Designing a minibinder against ParE

The binder covers a mixed surface on plasmid stabilization protein ParE from Microbacteriaceae, made of helical faces, an arginine-rich loop and neighboring strand residues. The 82-residue starting design meets it mainly through helices 1 and 4. None of these binders has been made or assayed; every structure and binding effect is computed.

Target sequence: MYEITPPARADIVGILVASYDKFGWRVRDGYEELIATAIDAIVTDPIQIGVQEHPEFGLGIRAWHLRLSRDSVPADVRRIVTPRHIIFFREARDRVQILRVLHEAMSLPDQRY

Starting binder: NEHNFDWDLSADDKIEVIEDFAELVEDKSRELYDIASSILETAKRKFAAASPEDQYEVAREGIRKLMQNPELKKLFIDYMNL

In silico complex, binder last:
Amino acid sequence: MYEITPPARADIVGILVASYDKFGWRVRDGYEELIATAIDAIVTDPIQIGVQEHPEFGLGIRAWHLRLSRDSVPADVRRIVTPRHIIFFREARDRVQILRVLHEAMSLPDQRY
Amino acid sequence: NEHNFDWDLSADDKIEVIEDFAELVEDKSRELYDIASSILETAKRKFAAASPEDQYEVAREGIRKLMQNPELKKLFIDYMNL
């Protein structure tokens, strides 16, 4: 079970709008499926290999880089060859909270959750 | 900076990036696509003929050639910043 926080929802919308504006619906749909695939991976095992701990950003904050799900998307969507966004999440109670979806070039020490 | 085109990508991923980018350019400009696809075909041929230790630089040079065209450079930076 998971939830997407309002800031994370805004992050995802921003990615999808920018993808569509710059490269069209196939790239947007590719990003949408990539993000969904990554969330499924996080929910399935939130401590799997590839998950990075980030306690400096808050208690229990973890990260999943979208590149780790790149090759797990269904074959019928456009694959994003070089994904550069990171999902930040934590476990709260009995669910995964998706906190942010940020581009790796945006310095994380200057970001708030 | 925008002029740094040694992104942390493998040699194979660099070739795949050039190929994917060329497909996206096709939807925007036939002229730019012709340039990008010519660069891609040259890079793929050199990559296939190169030894494993040379493939990284072959792929990197392909990206460098894309970035020599100002219009392709602008689009490629947008692509890499998605």
């Amino acid at each position: 079970m998971y939830e997407i926080t309002p800031p994370a929802r805004a992050d995802i919308v921003g990615i999808l709008v920018a993808s569509y504006d710059k490269f069209g619906w196939r790239v947007r749909d590719g990003y949408e499926e990539l993000i969904a695939t990554a969330i499924d991976a996080i929910v399935t095992d939130p401590i799997q290999i590839g998950v990075q701990e980030h306690p400096e950003f808050g208690l229990g904050i973890r990260a999943w880089h979208l590149r780790l799900s790149r090759d797990s998307v269904p074959a019928d969507v456009r694959r994003i060859v070089t994904p550069r966004h990171i999902i930040f999440f934590r476990e709260a109670r009995d669910r995964v909270q998706i906190l942010r979806v940020l581009h790796e070039a945006m310095s994380l020490p200057d970001q708030r959750y | 900076n925008e002029h740094n085109f040694d992104w942390d990508l493998s040699a194979d991923d660099k070739i795949e990036v050039i190929e994917d980018f060329a497909e996206l350019v096709e939807d925007k400009s036939r002229e730019l696509y012709d340039i990008a696809s010519s660069i891609l075909e040259t890079a793929k041929r050199k990559f296939a003929a190169a030894s494993p230790e040379d493939q990284y630089e072959v792929a990197r040079e392909g990206i460098r050639k894309l970035m020599q065209n100002p219009e392709l450079k602008k689009l490629f930076i947008d692509y890499m910043n998605l």

Each round edits the incumbent, the best design so far.

1. K46→G removes a side chain from the binder's helix 2 that has no lasting contact with ParE. True or false: is weaker binding predicted? False; it is roughly equal, and the incumbent stays. Glycine makes no contact either, and a new backbone hydrogen bond from binder L82 to target H85 brings no evident benefit.

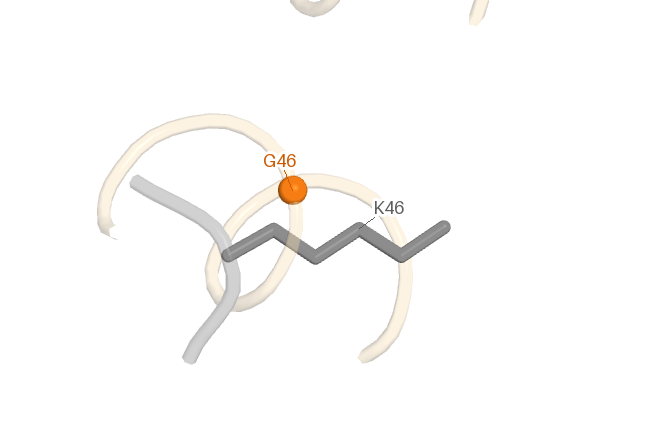
K46→G has no target residue close enough to draw; close-ups show old side chains gray, new ones orange and target residues blue. Dashes in these pictures mark polar contacts in a single prediction; the text goes by what most predictions agree on, which may be fewer bonds.

2. E23→F replaces a helix 1 glutamate that forms a salt bridge with target R78. Should this count as a predicted gain in binding? No, it is a loss, and the edit is dropped. The model cannot place this binder reliably. Phenylalanine cannot pair with arginine's charge, a plausible cause.

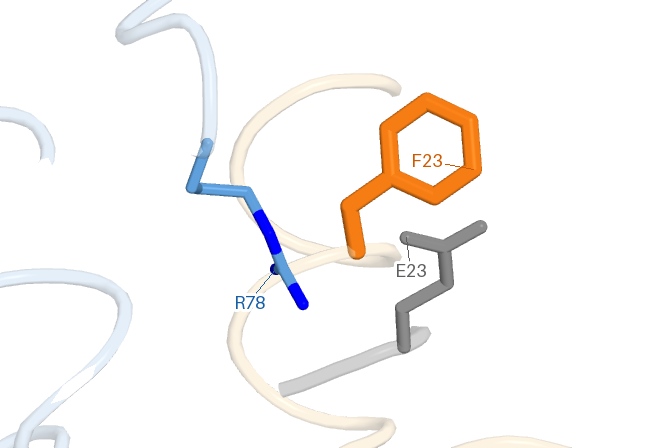
E23→F with target R78.

3. E16→I + L24→Q alters helix 1, where E16 pairs with target R79 and touches V81, and L24 rests against target F23, V27 and R78. Is predicted binding increased, decreased or unchanged? Greatly decreased, so both edits are discarded. No dependable bound structure emerges. Losing a salt bridge and making a hydrophobic contact polar could each hurt, but their effects cannot be separated.

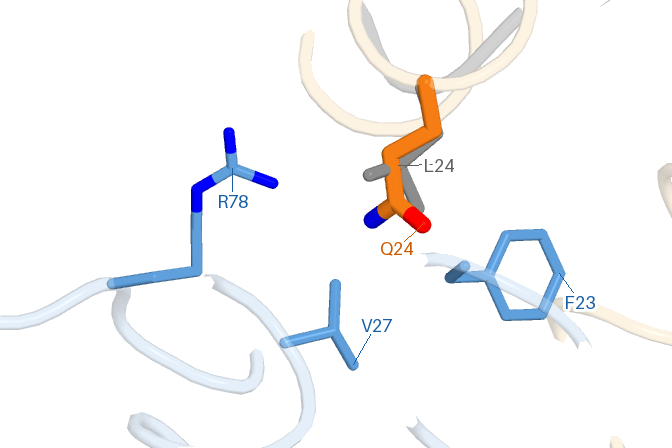
L24→Q with target F23, V27 and R78.

4. D20→Q changes a helix 1 residue that touches target V81 and holds target R78 by a salt bridge and a backbone hydrogen bond. Would skipping it mean missing a better predicted binder? Yes, and it becomes the incumbent. Q20 lies along R78 and hydrogen-bonds to the backbone of target R79, probably helped by its longer reach and amide donor. Binder L9 now meets target V81 and T82, and binder D13 pairs with R79, although binder V17, L24 and K28 each lose a contact.

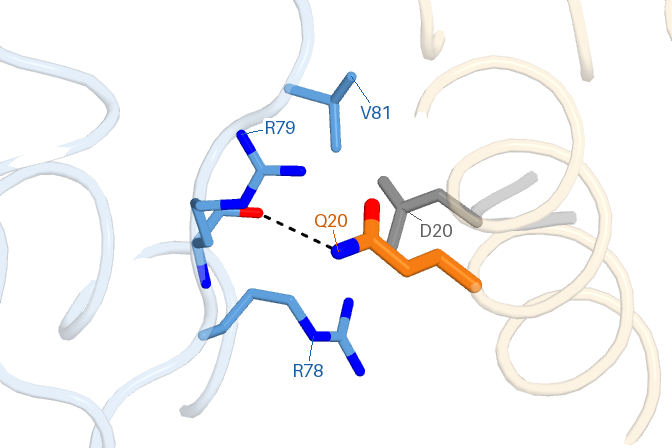
D20→Q with target R78, R79 and V81.

5. N4→R adds a positive charge to a binder loop position with no consistent target contact. True or false: does modelled binding weaken? False; it is about level, and N4 stays. The arginine finds no steady partner, which likely explains the indifference.

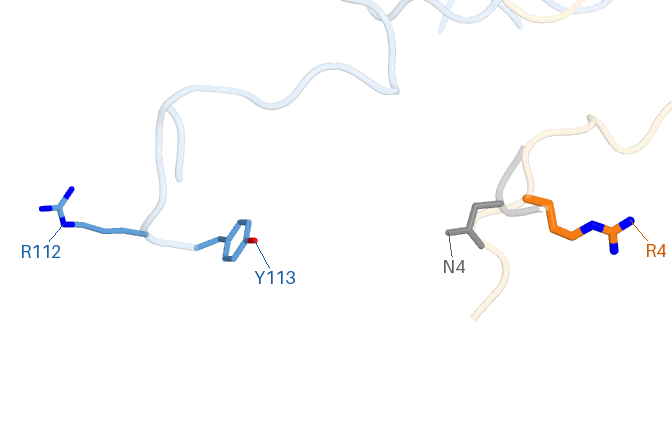
N4→R with target R112 and Y113.

6. L82→F changes the binder's terminal residue, which touches target S19, F23 and Y31 and hydrogen-bonds to Y31 through its backbone. Is this a predicted gain-of-binding variant? Yes, by a large margin, and it takes over as incumbent. F82 loses that hydrogen bond but keeps all three neighbors and adds target A18, K22 and H85. The broad ring seems to fill this partly aromatic pocket more completely than leucine.

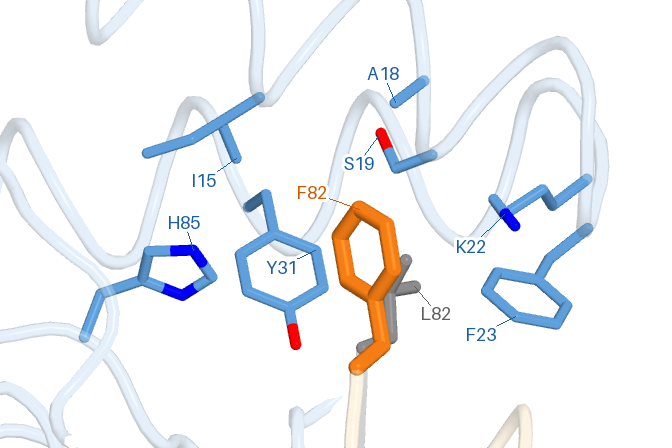
L82→F with target A18, S19, K22, F23, Y31 and H85.

7. M80→I + N81→M edits helix 4. M80 touches target T82 and makes backbone hydrogen bonds to T82 and R84; N81 hydrogen-bonds to R84 and, through its backbone, to target H103. Does computed binding rise, fall or hold? It holds, and the incumbent remains. I80 loses the side-chain contact with T82, and M81 merely leans on R84. The backbone bonds all survive, suggesting that they matter more than these side chains.

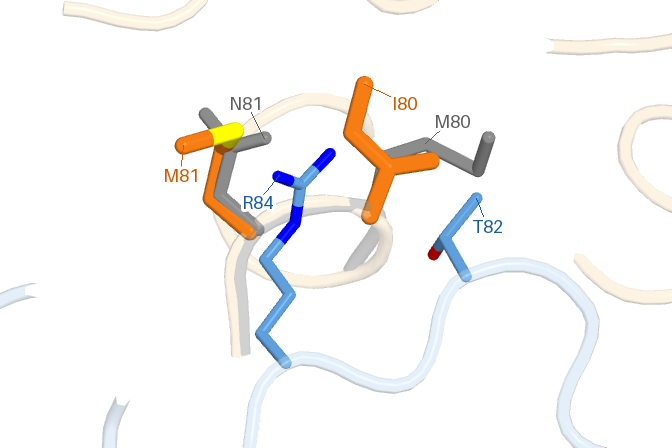
M80→I + N81→M with target T82 and R84.

8. D78→F + Y79→W enlarges two helix 4 residues: D78 grazes target F23, and Y79 sits against target F23 and V27. Would passing over this pair forfeit a predicted improvement? No; it fares far worse and is dropped. Both new rings touch F23, and binder F78 reaches target K22, but W79 loses V27. Binder F82 also loses target H85, and binder L9 loses target V81. The added bulk may unseat the binder, though neither edit can be blamed alone.

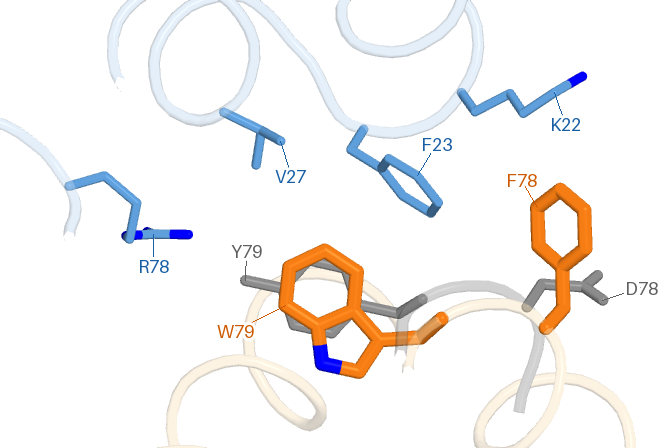
D78→F + Y79→W with target K22, F23, V27 and R78.

9. Q20→M replaces the helix 1 amide that lies along target R78 and bonds to the R79 backbone. True or false: is the variant expected to bind less tightly? True, so Q20 stays. Methionine touches target V27 and R78 but cannot make that hydrogen bond, a likely cost. Binder L9, E16 and K28 also lose contacts, which gains at binder D78 and Y79 apparently fail to offset.

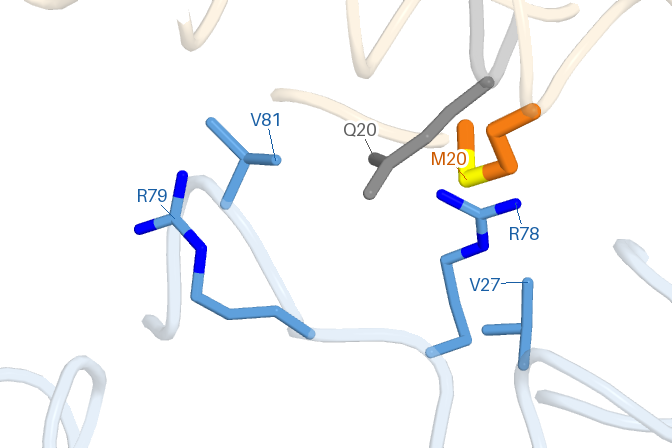
Q20→M with target V27, R78, R79 and V81.

10. I15→M + L24→I changes two residues in the binder's helix 1: I15 has no regular target contact, and L24 now touches only target F23. Does the pair qualify as a predicted gain? Yes, and both edits enter the incumbent. I24 meets target V27 as well as F23, while M15 stays out of the interface. A better hydrophobic fit at 24 is plausible, but neither edit is tried alone.

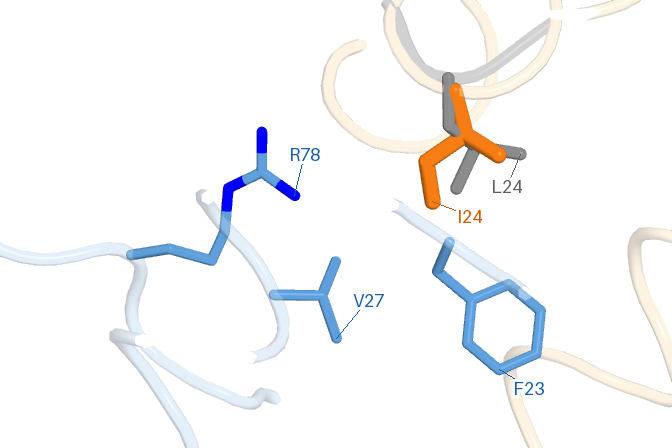
L24→I with target F23, V27 and R78.

11. K46→G returns on the new incumbent, whose helix 2 lysine still has no target partner. Is expected binding higher, lower or unchanged? Essentially unchanged, so K46 remains. Glycine again touches nothing on ParE. Binder E23 loses its salt bridge to target R26, a distant change the contacts do not explain.

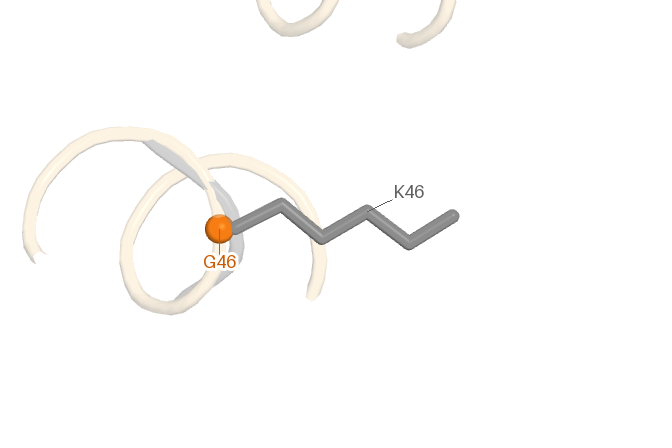
K46→G, with no target residue near enough to show.

12. Q20→L puts a branched hydrocarbon in place of the glutamine that contacts target R78 and the R79 backbone. Would leaving it out overlook a better binder? No; predicted binding declines, and it is left out. Leucine keeps the R78 contact but loses the hydrogen bond. Aspartate, methionine and leucine all lack this bond and all trail glutamine, pointing to the amide as the useful feature.

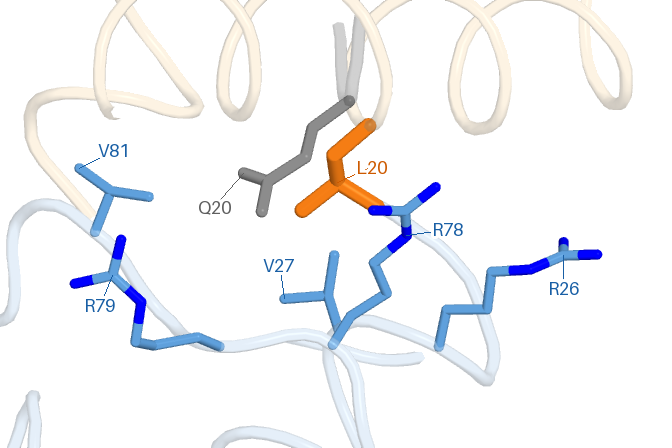
Q20→L with target R26, V27, R78, R79 and V81.

13. E23→D shortens the helix 1 acid that now rests against target R26 and forms salt bridges with R26 and R78. True or false: does predicted binding drop? False; it is about equal, and E23 is retained. Aspartate gives up the packing but keeps both bridges. Together with round 2, this suggests that charge matters more than length here.

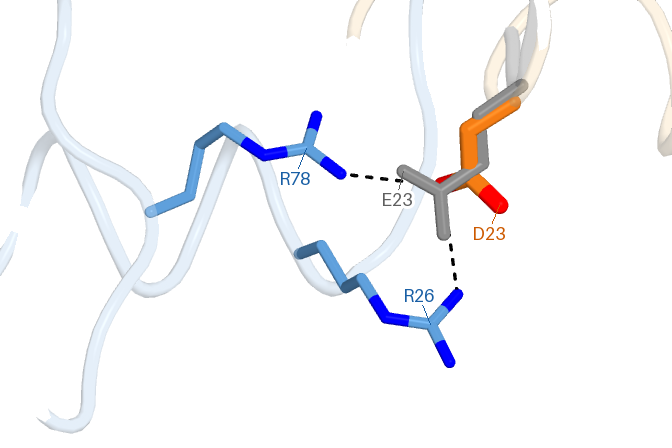
E23→D with target R26 and R78.

14. S29→D adds a negative charge at a binder loop residue with no persistent hold on ParE. Should we call it a predicted gain? No, it is neutral and is not adopted. The aspartate finds no partner either; an acid presumably helps only within reach of the target's basic residues.

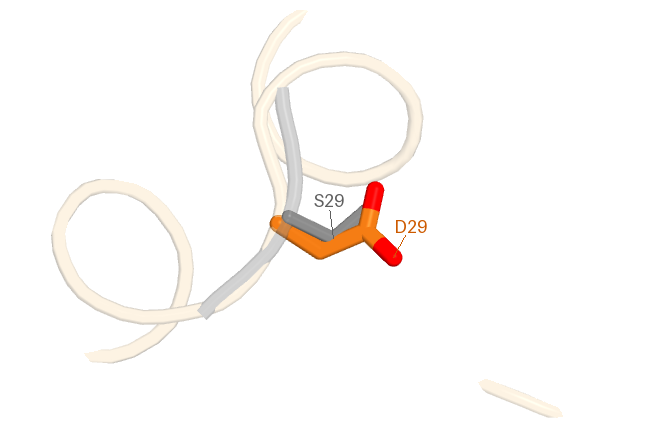
S29→D, with no target residue in drawing range.

15. V17→L + M80→A changes a helix 1 contact with target V81 and a helix 4 residue that touches target T82 and bonds to it through the backbone. Does modelled binding go up, go down or stay level? It stays level, and the incumbent stands. L17 still meets V81, A80 keeps only the backbone bond, and binder W7 picks up target R84. As in round 7, the side chain at 80 looks dispensable, though compensation is possible.

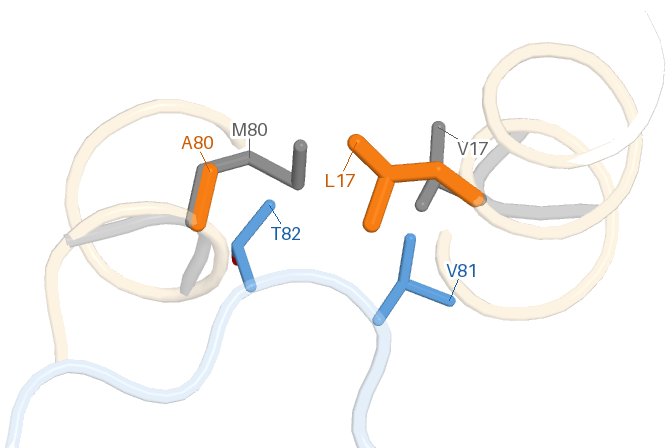
V17→L + M80→A with target V81 and T82.

16. F82→K replaces the binder's terminal ring, which sits among target A18, S19, K22, F23, Y31 and H85 while its backbone bonds to target H103. Would discarding this edit sacrifice a better predicted binder? No; it is worse, and F82 stays. Lysine shifts to target F23, V27, Y31 and I80, with its backbone bonding to Y31. Binder E23 loses target R26, and binder I24 loses V27. A slender, charged chain probably fills the pocket poorly.

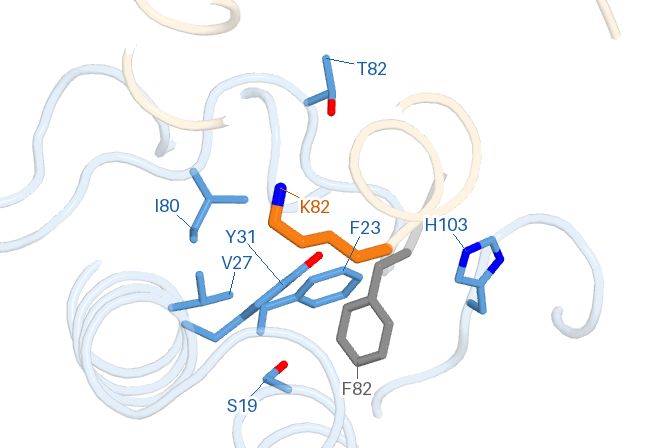
F82→K with target S19, F23, V27, Y31, I80, T82 and H103.

The best design is the incumbent from round 10, carrying I15→M + D20→Q + L24→I + L82→F. It is predicted to bind far better than the start, with a confidently modelled interface.

Final binder: NEHNFDWDLSADDKMEVIEQFAEIVEDKSRELYDIASSILETAKRKFAAASPEDQYEVAREGIRKLMQNPELKKLFIDYMNF

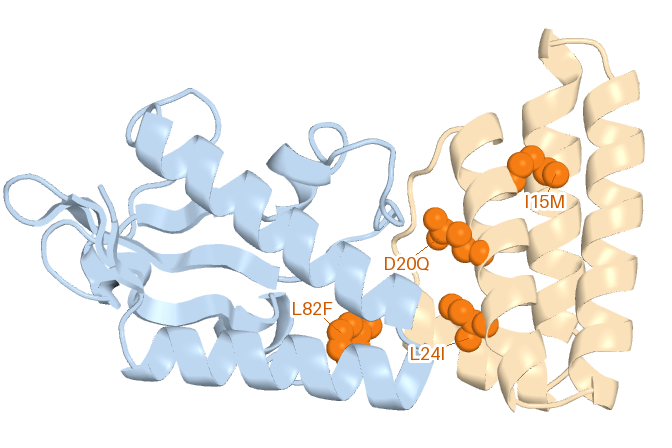
The final complex, with the target pale blue, the binder pale orange and side chains that differ from the start as orange spheres.

Against ParE, the predictions favor hydrophobic contacts around target F23. Phenylalanine at binder position 82 gives the clearest gain, in the pocket beside target Y31 and H85, while binder I24 and Y79 cover target F23 and V27.

Along the target's arginines, they favor polar partners: glutamine at binder 20 for the R79 backbone, and either acid at binder 23 for R26 and R78. Binder D13 and E16 pair with target R79, and D13 also with R70. Binder L9 and V17 rest on target V81. Binder 80 and 81 appear to contribute mainly backbone hydrogen bonds and tolerate other side chains.

The predictions disfavor hydrophobic replacements at binder 20, phenylalanine at 23, lysine at 82, and the combinations E16→I + L24→Q and D78→F + Y79→W. The edits tried at noncontacting binder positions 4, 29 and 46 offer no predicted benefit.